Substitutions in a minibinder against a UspA domain protein

The target was a UspA domain-containing protein from Gammaproteobacteria, a member of the universal stress protein family. Its site centred on a strand available for backbone pairing, flanked by helices and loops bearing hydrophobic side chains and lysines.

Target sequence: MTHGIRRILCCVGLRGDCDLVLDKAVGLALATGAELHVLHAVKSLSNDVVNTLKVNIRDRDVLGGLMQQRLDQAEEELDQRIATFWARHPELREAYGDRQVTRSVLEGYPASVIAHFAKRTGSDMIVLAANKRGFTATYAGKVTKGVIKRARVPVVVVPTRGE

Starting minibinder, 81 residues: MKEELLRKIFSIIEEREEKGKKEKISLDVDEEDSLVYLTISPDVIVASSFEGESSPDLEGLRELPEEDLEVILSIMESYIR

Predicted structure:
């Protein structure tokens, strides 16, 4: 059976355990033959926070370096999470073979970043985690709802036991 | 093509009911945000937006975009065995 799904975008948060959402995304990639890309969207700092930093850090190169450090750290954390996932799931690693899981970190308003990246890269499906409490009412639910409303592709939500 | 996807999806649902599987496939509607959530298993929910009216039962699947139905079928074939 041809599924027509060729590229899956898996969106992960770095504050909680992303094992379950990676497990589901890898499982779908195996079942469909689709390429898998893992994205973490780093939320832009609020205007209040940015203004506080500008008052206290007047050197633009220093401020820019601090902003880039946030992204570099997130990228390292994401690499670690993917490595930990493979270590926890040797059977999936074996089944996945020499295929690659690509990844990236982008900064912006998460729902917009995720939806635009999916469109720009030609993703056929988005997979993302949601805290069960946030699925209906929390700030984590806000990003999830935002992606669903902005997406022009199917969105698979993986509720987690985030506590 | 959409009708073929729906036929396959409902066939899987029917088979699960005939086998007496405990886990239920259900569809929930968030009318305020115009979102539909199909719970395939405790760990997998497929979400879509809709326009107009949607049924609160599994018949609401007929209102989903074809691409969402393709995802739903793929998930069912992968995880509901």
């Amino acid at each position: 059976m041809t599924h027509g799904i060729r590229r899956i975008l898996c969106c992960v948060g770095l504050r909680g355990d992303c094992d379950l959402v990676l497990d589901k995304a890898v499982g779908l990639a195996l079942a469909t033959g689709a390429e898998l890309h893992v994205l973490h969207a780093v939320k832009s700092l609020s205007n209040d926070v940015v203004n506080t930093l500008k008052v206290n850090i007047r050197d633009r190169d220093v401020l820019g370096g601090l902003m880039q450090q946030r992204l570099d750290q997130a990228e390292e954390e994401l690499d670690q999470r993917i490595a930990t996932f493979w270590a926890r799931h040797p059977e999936l690693r074996e089944a996945y073979g020499d295929r690659q899981v690509t990844r990236s970190v982008l900064e912006g308003y998460p729902a917009s970043v995720i939806a635009h990246f999916a469109k720009r890269t030609g993703s056929d499906m988005i997979v993302l985690a949601a805290n069960k409490r946030g699925f209906t009412a929390t700030y984590a639910g806000k990003v999830t709802k935002g992606v669903i409303k902005r997406a022009r592709v199917p969105v698979v939500v993986v509720p987690t036991r985030g506590e | 093509m959409k009708e073929e996807l729906l036929r396959k999806i409902f066939s899987i649902i029917e088979e699960r009911e005939e086998k007496g599987k405990k886990e239920k496939i259900s569809l929930d509607v968030d009318e305020e945000d115009s979102l539909v959530y199909l719970t395939i298993s405790p760990d997998v929910i497929v979400a879509s937006s809709f326009e107009g009216e949607s049924s609160p039962d599994l018949e609401g699947l007929r209102e989903l975009p074809e691409e969402d139905l393709e995802v739903i079928l793929s998930i069912m074939e992968s995880y509901i065995r």

Nothing here was measured; all structures and outcomes were computed predictions. In the starting model, the binder's third strand paired with target V155 and V157. Its first two strands lay toward target F135, K145 and I148, and its third helix toward target I5, L28 and P154. Each variant was compared with the template, meaning the best design up to that point.

The first variant, I75T in the third helix and written here as I75->T, replaced an isoleucine that rested against target L28 and V156. The substitution was expected to improve binding, and the variant became the template. The smaller, more polar threonine kept L28 but lost V156, and binder D43 drew away from target K24. These contacts did not explain the gain.

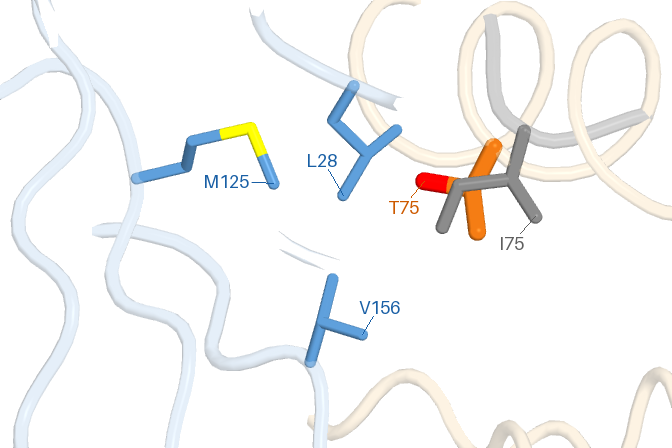
I75->T near target L28, M125 and V156, with the old side chain gray, the new one orange and target residues blue. Dashes in these pictures mark polar contacts in a single prediction; the description keeps to bonds found in a majority of the models.

Y79->D removed a third-helix tyrosine that lay against target K24 and L28 and hydrogen-bonded to their backbone. The prediction was affinity-neutral, and the template stayed. The aspartate formed a salt bridge with K24, while binder T75 and S78 met target V156 and L28, respectively. The charge pair and these small adjustments may have offset the loss of the ring.

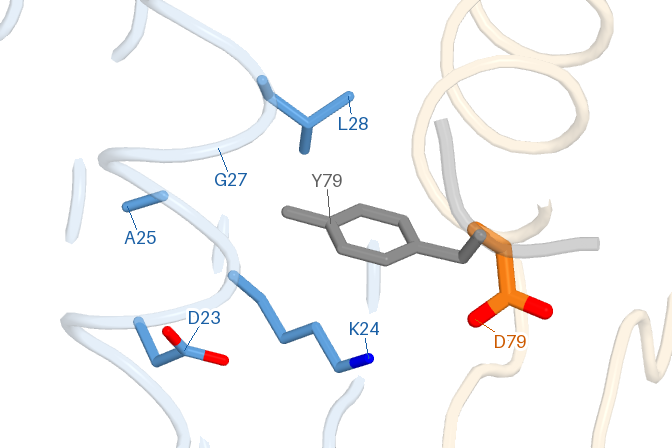
Y79->D beside target D23, K24, G27 and L28.

V46->F enlarged a third-strand valine that only grazed target P154, V155 and V156. This variant's affinity probably sank below the template's, and it was set aside. The phenylalanine settled against P154, but binder D68 lost its contact there, suggesting that the ring displaced a neighbour from the same surface.

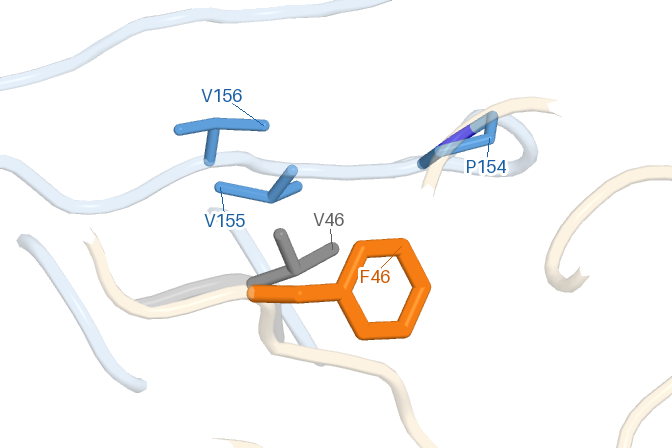
V46->F beside target P154, V155 and V156.

A47->G removed a third-strand methyl group that touched target I148, at a residue whose backbone hydrogen-bonded to target V155. Predicted binding was steady, and alanine was retained. Glycine kept the backbone bond and gave up I148, so the strand pairing may have mattered more than the methyl group.

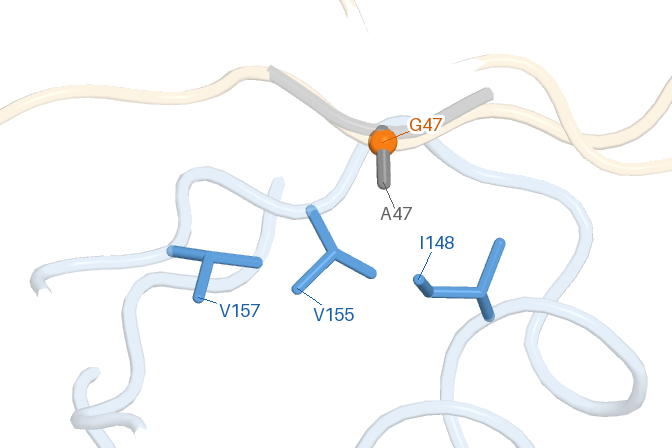
A47->G with target I148, V155 and V157.

Y37->D + E66->N changed a second-strand tyrosine lying against target F135 and A140, and a third-helix glutamate touching target T2. The modelled complex bound far less tightly than the template, and neither substitution was kept. The variant could not be placed reliably, so its contacts were unknown. A charge in place of a ring on a hydrophobic patch was a plausible cause, but the effects of the two substitutions could not be separated.

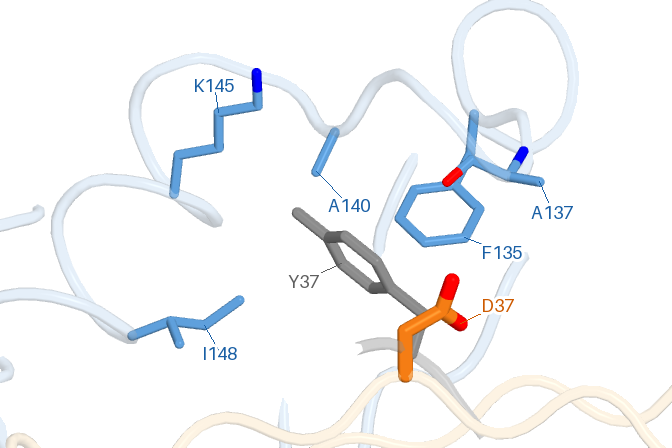
Y37->D, with the variant laid onto the template's pose, near target F135, A140 and I148.

S74->V + S78->V replaced two third-helix serines, the first brushing target I5, L28 and T32, and the second target G27, L28 and A31. With both applied, binding was predicted to strengthen, and this variant became the template. Binder V74 sat against target I5 and T32, and V78 against target L28, although binder Y79 lost its hydrogen bond to L28. The valines probably covered this largely nonpolar surface better, though neither could be credited alone.

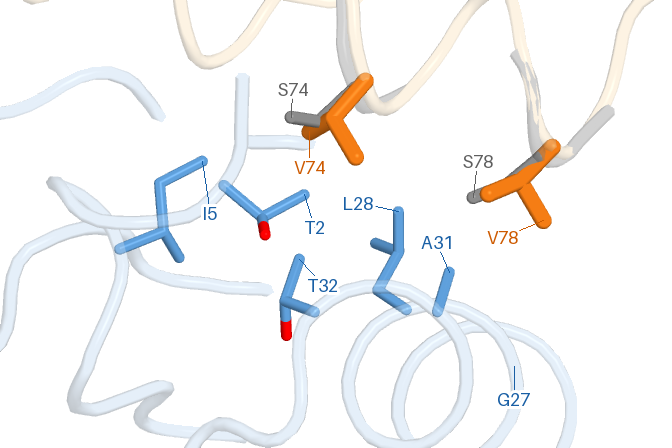
S74->V + S78->V facing target I5, L28, A31 and T32.

D30->Q neutralised a first-strand aspartate that formed a salt bridge with target K145. It was expected to weaken binding and was not carried forward. Glutamine instead hydrogen-bonded to the backbone of target T138, which apparently did not repay the lost attraction between opposite charges.

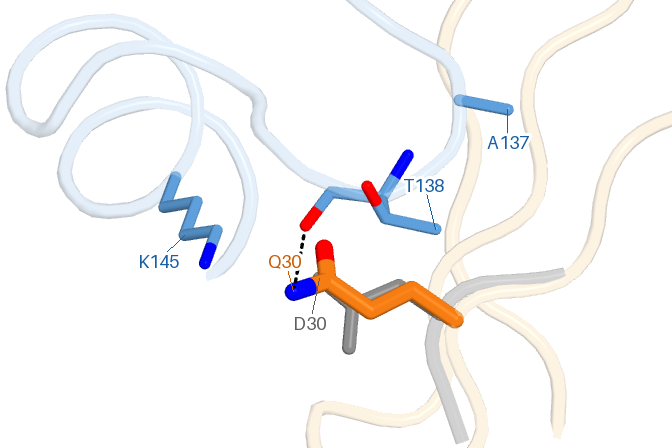
D30->Q near target A137, T138 and K145.

V74->L lengthened the helix side chain that met target I5 and T32. The computed effect was affinity-neutral, so valine stayed. Leucine kept T32 and exchanged I5 for target L28, while binder Y37, D68 and V71 lost touch with target F135, P154 and I5, respectively. The position seemed to accept either aliphatic side chain.

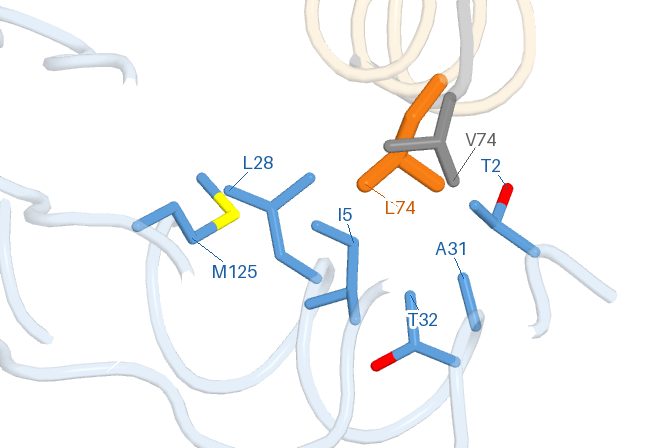
V74->L among target I5, L28, T32 and M125.

A47->G was then applied to the template carrying the helix valines, again removing the methyl group next to target I148. The variant's affinity probably stayed level, and the template was unchanged. The backbone bond to target V155 survived, and binder Y37 now reached I148, perhaps making up for the contact that glycine could not provide.

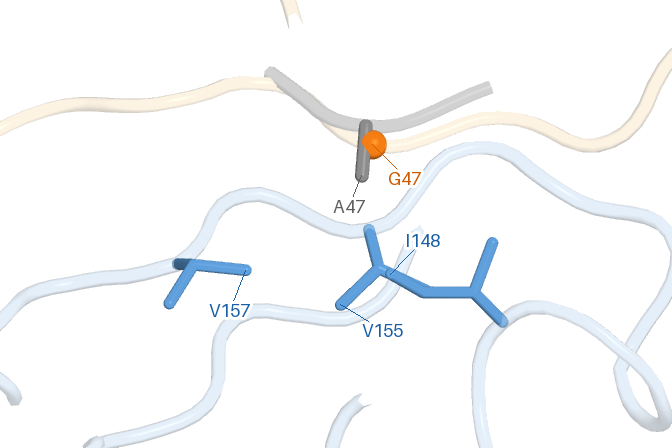
A47->G in the later template, with target I148, V155 and V157.

L27->I altered the branching of a first-strand residue with no lasting target contact. Modelled binding held steady, and leucine was retained. Isoleucine also stayed clear of the target, although binder Y37 gained contact with target I148. A conservative change away from the interface presumably had little to act on.

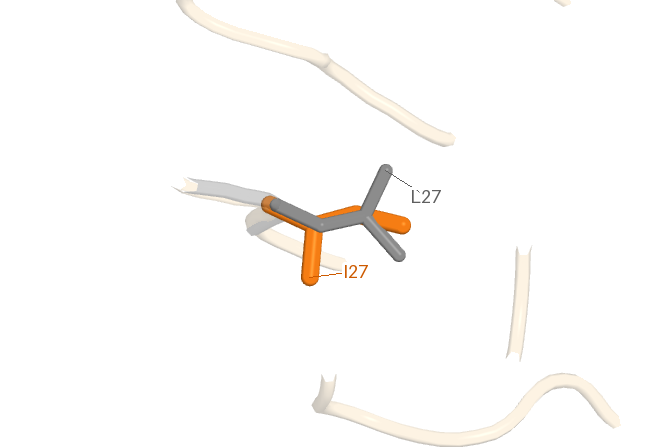
L27->I, with no target residue near enough to be drawn.

D33->E + V78->W changed a loop aspartate that formed salt bridges with target K145 and K149, and the helix valine resting on target L28. The complex was predicted to bind about as tightly as the template, which remained in place. Glutamate kept only the K149 bridge. Tryptophan lay over target G27, L30 and A31, binder V74 lost target I5, and binder Y37 gained target I148. Gains and losses may have cancelled, or each substitution may have mattered little.

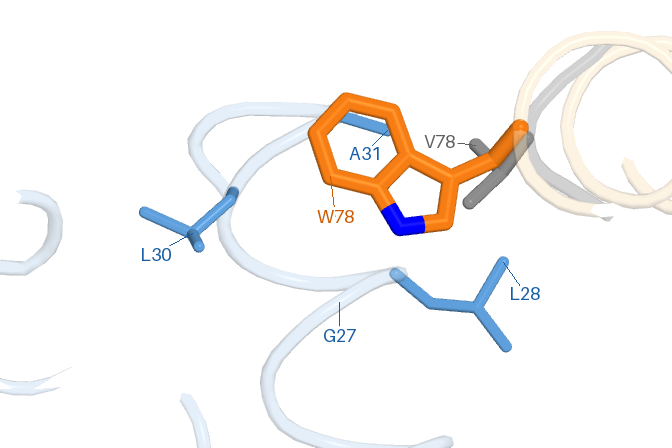
V78->W beside target G27, L28, L30 and A31.

I45->N replaced a third-strand isoleucine that nestled against target F135 and P159 and paired its backbone with target V157. With this substitution, the predicted hold on the target weakened greatly, and isoleucine stayed. Asparagine preserved the backbone bond and the F135 contact but lost P159, and binder T75 left target L28. A polar amide was probably costly to bury here, even with the strand pairing intact.

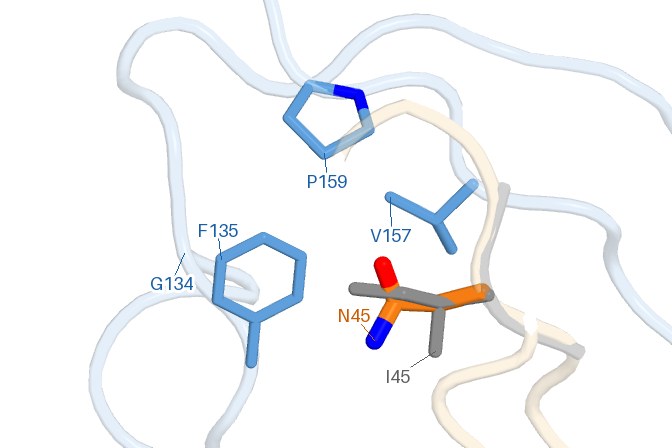
I45->N with target G134, F135, V157 and P159.

D68->V exchanged a third-helix aspartate that leaned on target P154. The substitution was expected to improve binding, and the variant became the template. Valine touched the same proline, and binder Y37 gained target I148. That Y37 contact had also appeared in neutral variants, so the likelier explanation was that a hydrocarbon side chain suited the proline ring better than a carboxylate did.

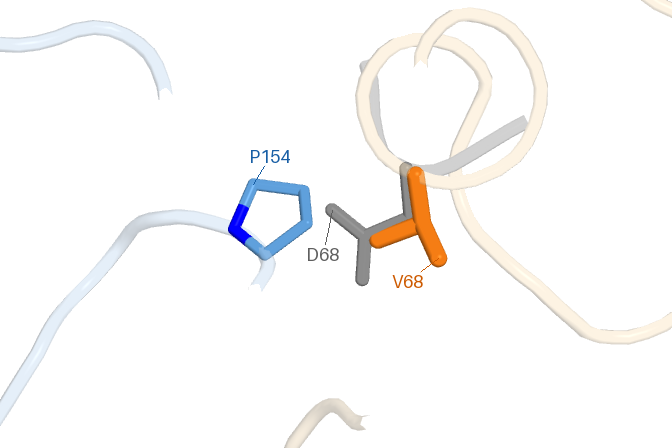
D68->V beside target P154.

P42->K replaced a loop proline at the fringe of the site, in glancing contact with target P159. It was predicted to be affinity-neutral and was not adopted. Lysine likewise only skimmed P159, suggesting that neither the proline's rigidity nor the added charge mattered much here.

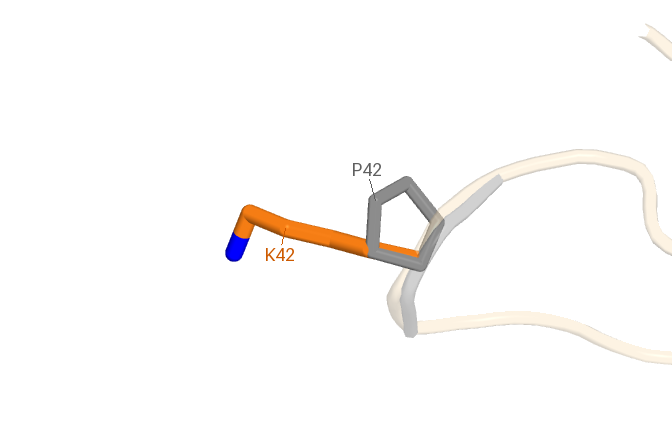
P42->K, with no target residue close enough to be shown.

Y37->F removed the hydroxyl from the second-strand ring that contacted target F135, A137, A140 and I148. The variant's affinity probably remained level with the template's, and tyrosine was kept. Phenylalanine retained all these partners except F135. The hydroxyl therefore seemed dispensable, and the ring probably did most of the work.

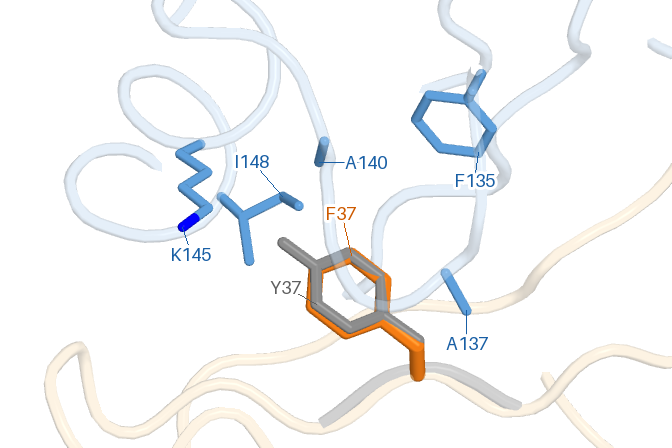
Y37->F among target F135, A137, A140 and I148.

A47->F put a large ring in place of the third-strand methyl group beside target I148. Computed binding was far lower, and the variant was set aside. Phenylalanine kept the backbone bond to target V155 and reached target F135, A137, A140, T144, I148 and V157. However, binder Y37 lost F135 and A140, and binder D28 lost A137. Since both alanine and glycine were tolerated, the ring probably crowded a space its neighbours already used, despite its many contacts.

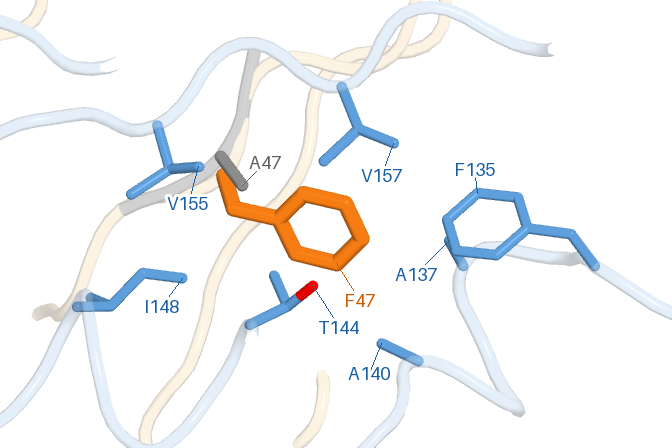
A47->F among target F135, A137, A140, T144, I148 and V157.

The best design overall carried D68->V + S74->V + I75->T + S78->V. Its predicted binding was far better than that of the starting design, and its interface was modelled with confidence.

Final sequence: MKEELLRKIFSIIEEREEKGKKEKISLDVDEEDSLVYLTISPDVIVASSFEGESSPDLEGLRELPEEVLEVILVTMEVYIR

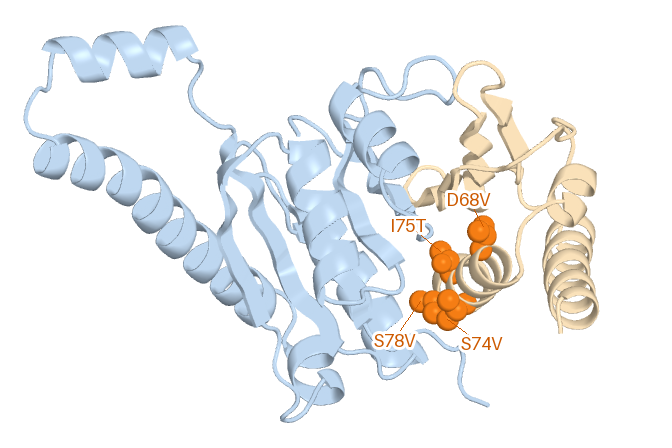
The final complex, with the target pale blue, the binder pale orange and side chains that differ from the start as orange spheres.

Taken together, the predictions favoured a binder strand paired with target V155 and V157, with a hydrophobic isoleucine at binder position 45, valine rather than phenylalanine at 46, and a small residue at 47. Beside that strand, they favoured an aromatic ring at binder position 37 over target A137, A140 and I148, and an acidic side chain at binder position 30 facing target K145. Along the binder's third helix, they favoured valine at 68 against target P154, nonpolar residues at 74 and 78 taken as a pair, and threonine over isoleucine at 75. Binder positions 27, 42 and 79 tolerated the substitutions tried. The changes to avoid, by these predictions, were bulky rings at 46 or 47, a polar amide at 45, loss of the charge at 30 and, less certainly, a charge in place of the ring at 37.